# Substitutions in a nanobody directed at a bacterial RNA-binding protein

The target was an RNA-binding protein from an unclassified member of the Bacteroidota, possibly a single domain of it. Its site was almost entirely helical, combining a stretch from Ser35 to Val41 with a longer one from Leu64 to Lys82, where leucines lay beside the basic Arg74, Arg77 and Lys82.

Target sequence: MSDELKLKLLLKMMFREMSLDRRFQETKVYGIWESTVGEAVAKRTQNLRVQNGTLYVSVDSSVLRSELQYAKYRLIRLLNSKMRSDAIKDIVFH

Starting nanobody (VHH), 113 residues: DVQLQASGGGSVQAGGSLRLSCVASQNLDDFANVGWYRQVPGSQRERVALIELVVISYAGSVEGRFTISRDNAKNSIYLQMNNLKPEDSAVYYCRAELISAYWGQGTQVTVSS

A model of the two together, with the target as the first chain:
């Protein structure tokens, strides 16, 4: 097997691992959301997405959205504490 | 190590009021969920009142009579109990949770007819 072919195979394996790791981090955030905000908030959450360190949260209650917005930086700290990382840099509520 | 100290229990006649306090040794703002549970001998601890991040909830049997609050400046959680009934008699435990859950030692509430 040529050195060029070995390098291409290694790079493919690395990219696959990076994609799986990112997807596991996003799944971890979804699992942590309910334990952080509680069942009542989780039931009102329509959608969660993580992109480039930003958590996008869709809720179906304008009052709840406003309360979550006021708690935004506390919520970032709590989520990252549970994840034992600093993966969440910002949260956008809509 | 996080320590929670519950107090304010006692004996009261039915229809009376009590206020429970729970003081934490660490900043309560570091905990996502705080609340009160109660237990009678021979039963499991049951949820009484919770503050889950920004949402407050109560067990149906105490709704309208009990009020949970927190004062982060005093590192304290409170449970105001009004119109007490004999079935409210129990040991009341405060709880704080982020990654791990921590429990207070409990405070006895006894409501007599």

Residues are numbered sequentially along each chain, without an antibody numbering scheme. All structures and binding changes came from computational assessment of predicted interfaces, and none was measured. Each design carried substitutions in the nanobody and was compared with the current lead, initially the starting sequence.

## 1. p.Asp30Leu and p.Leu53Thr

In CDR1, Asp30 formed a salt bridge with target Arg77, while Leu53 in CDR2 rested against target Val37 and Leu75. This variant was predicted to be a much weaker binder than the current lead. It could not be placed reliably, perhaps because it gave up both a charge pair and hydrophobic surface.

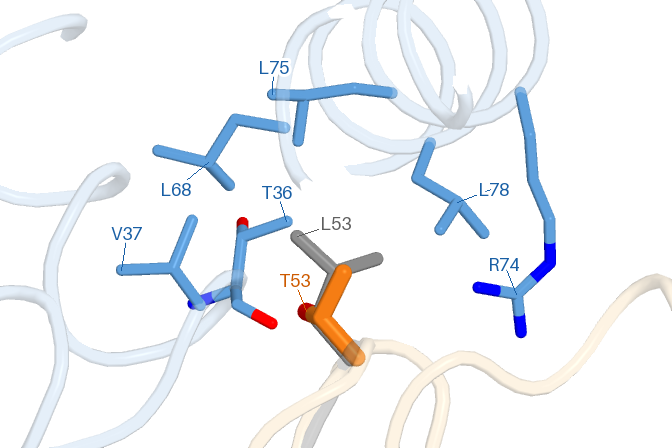
p.Leu53Thr on the earlier pose, with the old side chain gray, the new one orange and target residues, including Val37 and Leu75, blue. Only one of the repeated predictions is pictured each time, with dashes for its possible hydrogen bonds; the discussion ignores those that don't recur across predictions.

## 2. p.Asn33Val and p.Val54Ile

Asn33 in CDR1 hydrogen-bonded to the backbone of target Ser35, and Val54 in CDR2 grazed target Leu64, Glu67, Leu68 and Ala71. With these substitutions, the modelled binder held the target far less firmly. Its orientation was uncertain. Valine cannot make a side-chain hydrogen bond, and isoleucine may have crowded the helix.

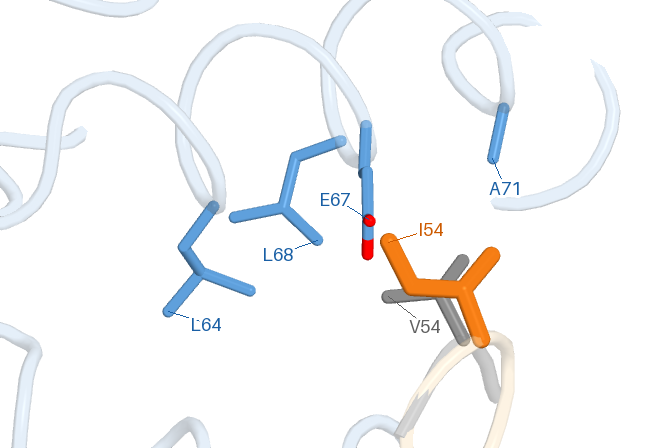
p.Val54Ile on the earlier pose, beside target Leu64, Glu67, Leu68 and Ala71.

## 3. p.Asp30Ser and p.Val54Ile

The same Val54 substitution accompanied replacement of Asp30, the partner of target Arg77. In terms of predicted binding, this was a large step backward. No dependable complex emerged. Serine is polar but uncharged, so losing the salt bridge was a plausible cause, though Ile54 could also have contributed.

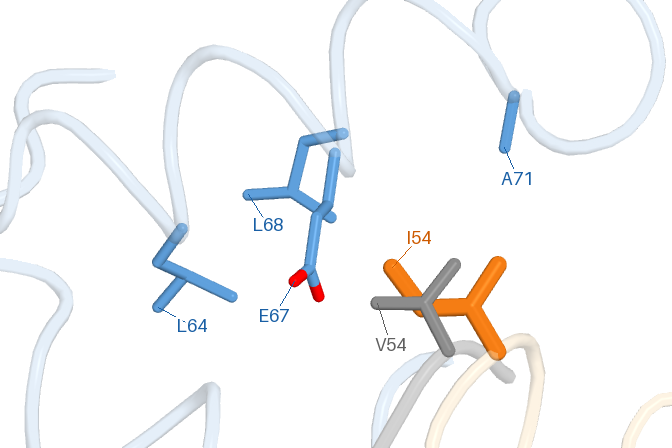
p.Val54Ile near target Leu64, Glu67, Leu68 and Ala71.

## 4. p.Leu28Ile and p.Leu53Ile

Leu28 in CDR1 only brushed target Arg74, whereas Leu53 lay against target Val37 and Leu75. Computed target engagement improved, and this design became the current lead.

Ile28 remained peripheral, and Ile53 kept Leu75 but released Val37. The binder's Val54 settled against target Leu64, while its Glu52 and Val55 eased away from target Gly38 and Ala40. Isoleucine branches closer to the backbone than leucine and may have shifted CDR2 toward the Leu64 helix, although neither substitution was tested alone.

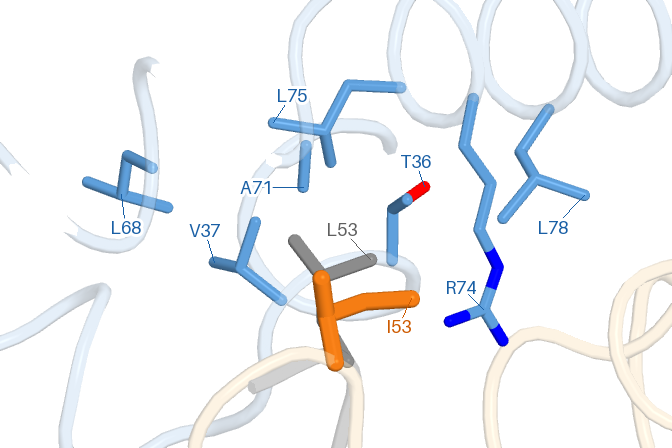
p.Leu53Ile among target Val37, Leu68, Leu75 and Leu78.

## 5. p.Asp29Glu and p.Glu52Val

Asp29 in CDR1 lay against target Arg74, formed a salt bridge with it, and hydrogen-bonded through its backbone to target Arg74 and Arg77. Glu52 in CDR2 skirted target Val37, Gly38 and Glu39. Swapped into the current lead, these substitutions severely impaired predicted binding. The binding mode was unresolved. Glutamate preserved the charge at 29, suggesting that its extra length, or the valine at 52, was unsuitable.

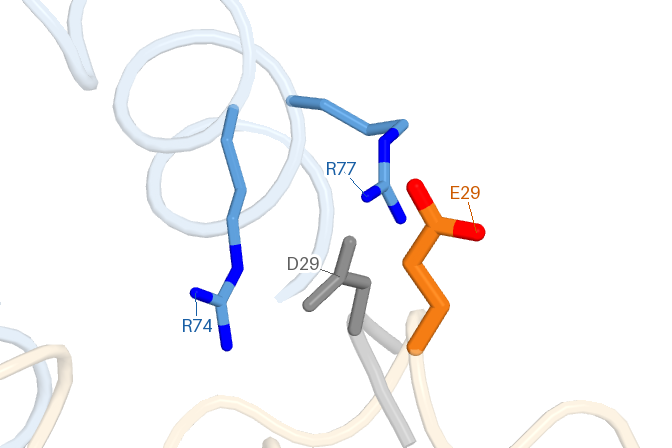
p.Asp29Glu on the earlier pose, facing target Arg74 and Arg77.

## 6. p.Asp29Gln and p.Val54Tyr

Asp29 engaged both target arginines, and Val54 now sat against target Leu64, Glu67 and Leu68. The variant was expected to bind much more weakly than the current lead. It had no trustworthy placement; glutamine removed a charge, and tyrosine may have been too bulky for the space against the helix.

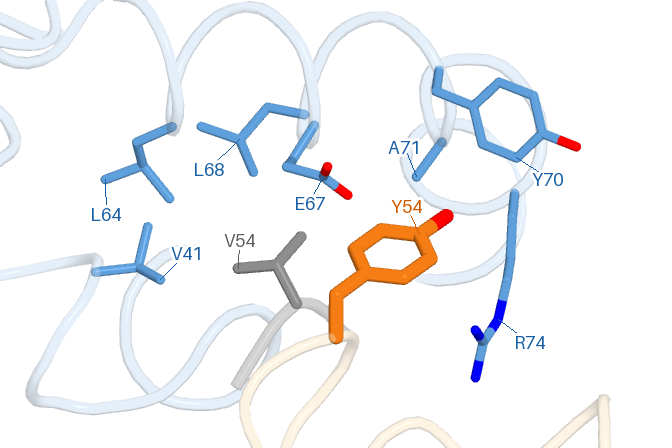
p.Val54Tyr on the earlier pose, near target Leu64, Glu67 and Leu68.

## 7. p.Asp29Leu and p.Phe31Tyr

The backbones of both Asp29 and Phe31 in CDR1 hydrogen-bonded to target Arg74. With leucine and tyrosine there, the binder was predicted to hold the target far less firmly. Its position was indeterminate. Leucine cannot pair with an arginine's charge, and the added hydroxyl at 31 may have lacked a partner.

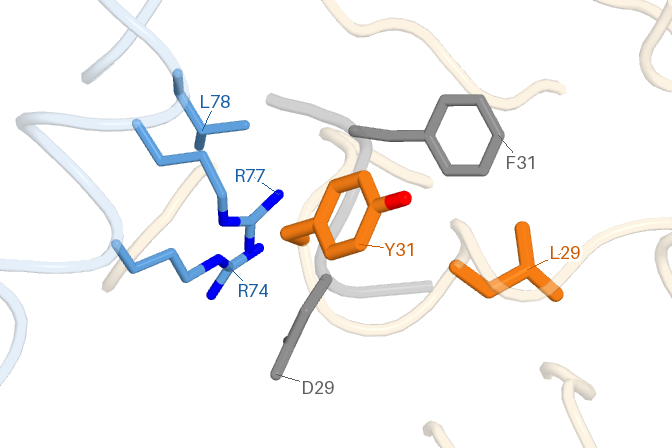
p.Phe31Tyr and p.Asp29Leu on the earlier pose, with target Arg74, Arg77 and Leu78.

## 8. p.Val54Gly and p.Leu98Asp

Val54 met the target's Leu64 helix, while Leu98 in CDR3 leaned on target Lys82 and made a backbone hydrogen bond to it. For computed binding, the pair was a major setback. No convincing arrangement was found. Aspartate might attract lysine, but both substitutions removed nonpolar surface, which possibly mattered more.

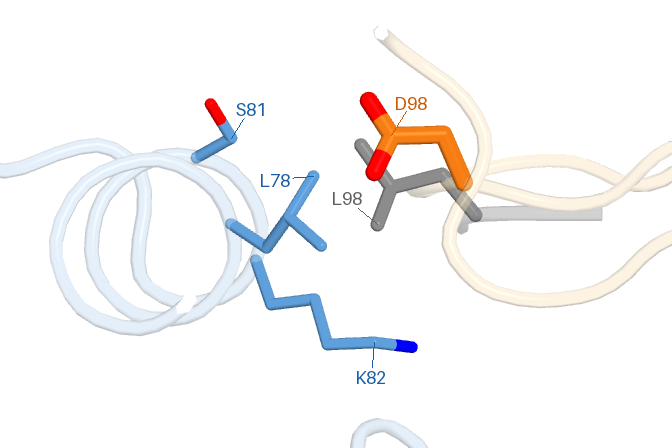
p.Leu98Asp on the earlier pose, beside target Leu78, Ser81 and Lys82.

## 9. p.Phe31Val and p.Glu52Arg

Phe31 bonded to target Arg74 through its backbone, and Glu52 lay loosely by target Val37 to Glu39. Predicted engagement fell sharply relative to the current lead. The complex was poorly defined. Losing the ring may have unsettled CDR1, while arginine brought positive charge toward an already basic site.

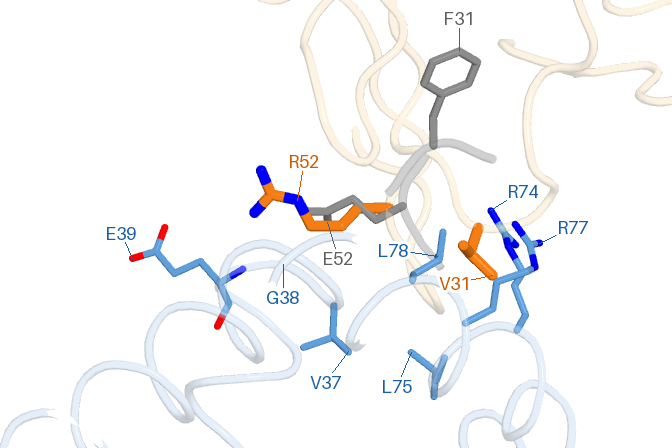
p.Phe31Val and p.Glu52Arg on the earlier pose, with target Val37, Glu39, Arg74 and Leu78.

## 10. p.Asp29Glu and p.Asp30Val

These neighbouring aspartates formed salt bridges with target Arg74 and Arg77, respectively. Introduced into the current lead, the substitutions greatly weakened modelled binding. The nanobody could not be positioned with confidence, plausibly because one acid was lengthened and the other removed.

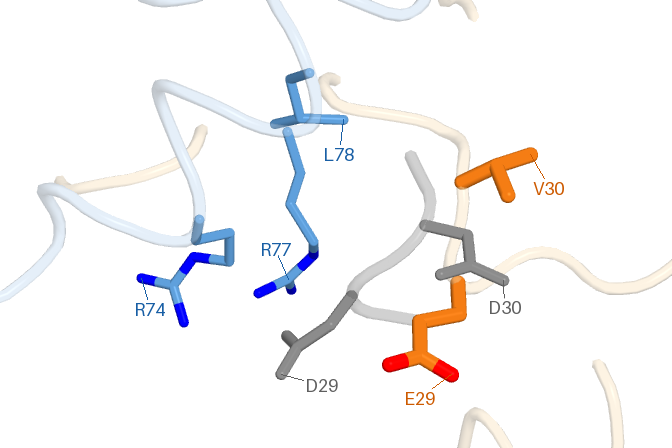
p.Asp29Glu and p.Asp30Val opposite target Arg74, Arg77 and Leu78.

## 11. p.Asp30Gln and p.Ile99Lys

Asp30 paired with target Arg77, and Ile99 in CDR3 rested on target Lys82. The resulting variant was a far weaker binder in the prediction. Its contacts could not be established, but neutralizing an acid and placing lysine beside lysine would both be expected to worsen charge complementarity.

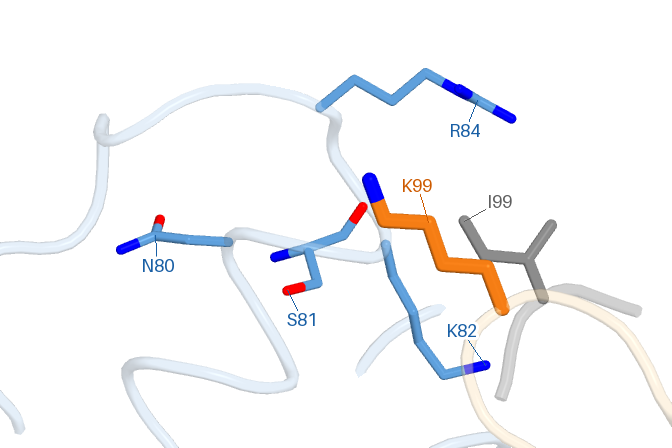
p.Ile99Lys on the earlier pose, near target Ser81, Lys82 and Arg84.

## 12. p.Ile28Arg and p.Ile53Arg

Ile28 lightly contacted target Arg74, and Ile53 lay against target Leu75. With arginine at both positions, the binder's computed hold was much looser. No reliable interface formed. Repulsion from target Arg74 and burial of a charge among leucines were both possible causes.

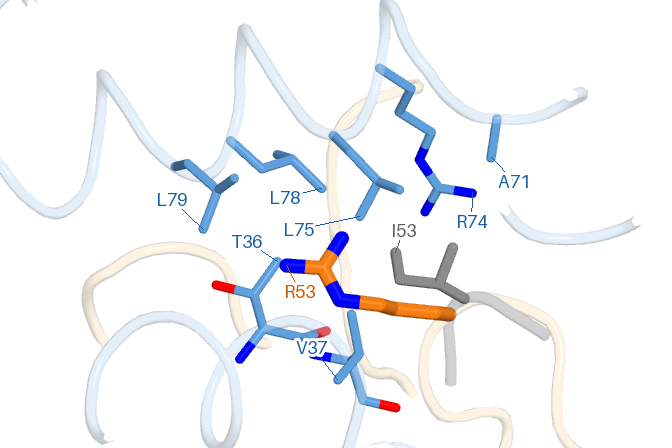
p.Ile53Arg on the earlier pose, among target Val37, Arg74, Leu75 and Leu78.

## 13. p.Leu98His and p.Ser100Asp

Leu98 contacted target Lys82 by packing and a backbone hydrogen bond, whereas Ser100, also in CDR3, had no consistent target partner. In terms of predicted binding, this was a large improvement, and the design became the current lead.

His98 retained the Lys82 interactions, lay against target Leu78 and Ser81, and hydrogen-bonded to Ser81 and the Leu78 backbone. Its ring, which offers both a flat surface and polar nitrogens, probably suited this end of the helix. Asp100 made no persistent contact, but its charge could have helped at a distance, so the gain belonged to the pair.

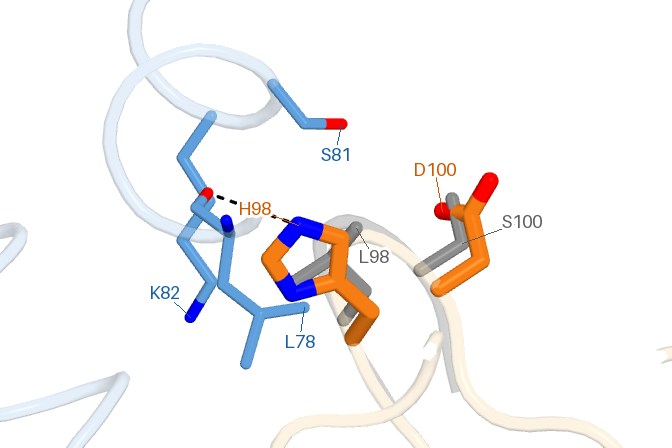
p.Leu98His and p.Ser100Asp, with target Leu78, Ser81 and Lys82.

## 14. p.Phe31Leu and p.Glu52Gln

Phe31 made its backbone bond to target Arg74, and Glu52 grazed target Val37 and Gly38. Modelled engagement was greatly reduced relative to the current lead. Yet Leu31 kept the bond and Gln52 stayed marginal, while the binder's Asp29 gained a salt bridge to target Arg77 and its Asn33 a hydrogen bond to the target's Ser35 backbone. The contacts did not explain the loss.

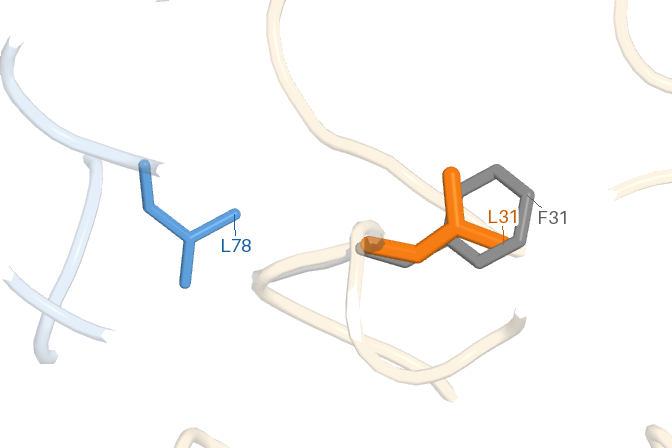
p.Phe31Leu beside target Leu78.

## 15. p.Ile28Asp and p.Ile99Val

Ile28 sat at the fringe of target Arg74, and Ile99 against target Lys82. Swapped into the current lead, the substitutions impaired predicted binding. Both contacts persisted, and Asp28 formed no salt bridge. Valine may have covered less of the lysine's aliphatic stem, but the contacts gave no clear reason.

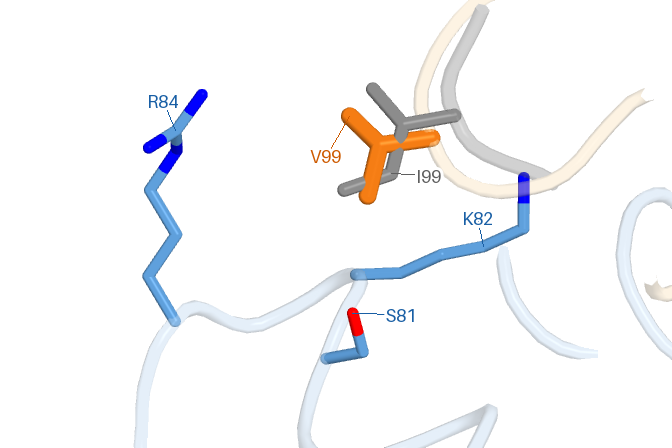
p.Ile99Val near target Ser81, Lys82 and Arg84.

## 16. p.Ala32Tyr and p.His98Tyr

Ala32 in CDR1 fitted against target Thr36, and His98 engaged target Leu78, Ser81 and Lys82. This variant was computed to be a much weaker binder. Its placement was doubtful; tyrosine may have been too large at 32, and was unlikely to reproduce histidine's hydrogen-bond geometry at 98.

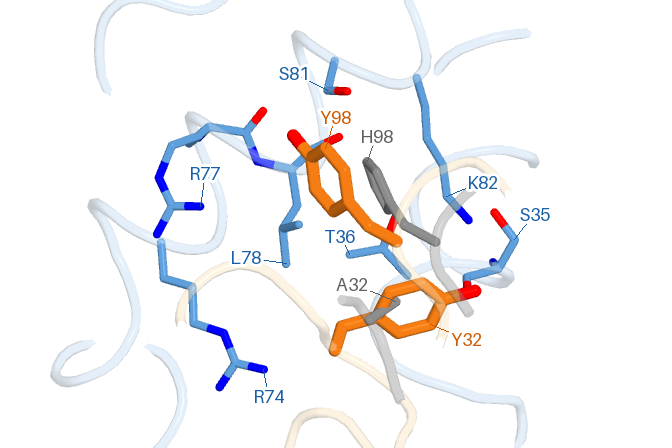
p.His98Tyr and p.Ala32Tyr on the earlier pose, with target Thr36, Leu78, Ser81 and Lys82.

## 17. p.Asp29Ala and p.Ile53Leu

Asp29 engaged target Arg74 and Arg77, and Ile53 met target Leu75. With these substitutions, the binder held the target far less firmly in the prediction.

Ala29 kept only the backbone bond to Arg74. Leu53 regained target Val37, and the binder's Glu52 and Val55 returned to target Gly38 and Ala40. Its Ala32 lost target Thr36, Val54 lost target Leu68, and His98 lost its hydrogen bond to target Ser81. This reversal suggested that residue 53 governed how CDR2 was seated, though the missing salt bridge could equally have caused the decline.

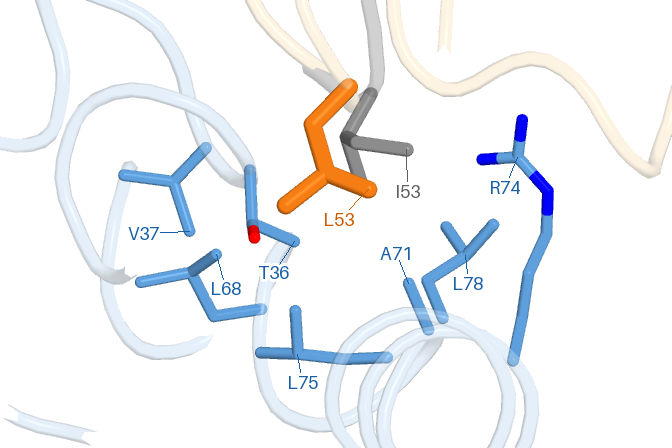
p.Ile53Leu among target Thr36, Val37, Leu68 and Leu75.

## 18. p.Phe31Leu and p.Ile53Tyr

Phe31 bonded through its backbone to target Arg74, and Ile53 rested on target Leu75. In predicted binding, this was a long step back from the current lead. No credible complex was obtained. Tyrosine may have overfilled the space at 53, and Leu31 had already featured in a much weaker design.

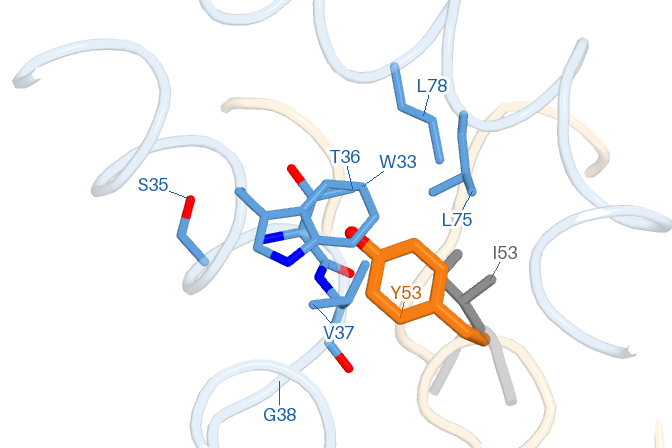
p.Ile53Tyr on the earlier pose, near target Trp33, Val37, Leu75 and Leu78.

## The best design and the preferences of the site

Design 13 was the best overall, carrying p.Leu28Ile, p.Leu53Ile, p.Leu98His and p.Ser100Asp. Its interface was confidently modelled, and it was predicted to bind far better than the starting nanobody.

Final sequence: DVQLQASGGGSVQAGGSLRLSCVASQNIDDFANVGWYRQVPGSQRERVALIEIVVISYAGSVEGRFTISRDNAKNSIYLQMNNLKPEDSAVYYCRAEHIDAYWGQGTQVTVSS

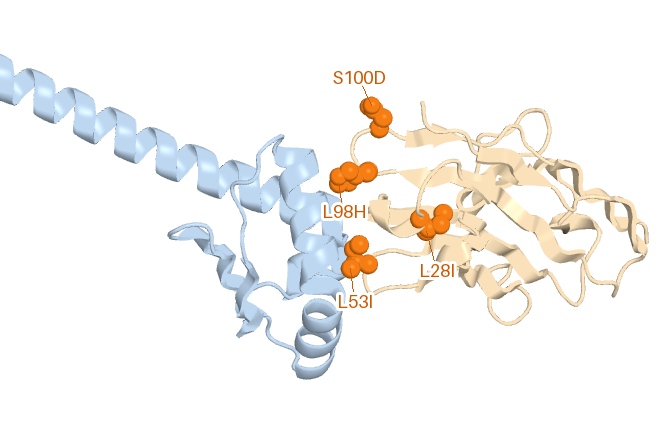
The final complex, with the target pale blue, the binder pale orange and side chains differing from the start as orange spheres.

Because substitutions came in pairs, preferences at single positions remained inferences. In CDR1, the predictions favored aspartates at 29 and 30 facing target Arg74 and Arg77, phenylalanine at 31, and a small residue at 32 against target Thr36. In CDR2, they favored compact branched side chains: Ile53 on target Leu75, and Val54 by target Glu67 and Leu68. In CDR3, they favored His98 for packing and hydrogen bonding at target Leu78, Ser81 and Lys82, with Ile99 against that lysine. The binder's Ile28 and Asp100 accompanied the gains without close contacts of their own.

The predictions argued against removing either CDR1 aspartate or lengthening Asp29, against adding positive charge near this basic site, and against tyrosine at binder positions 31, 32, 53, 54 or 98.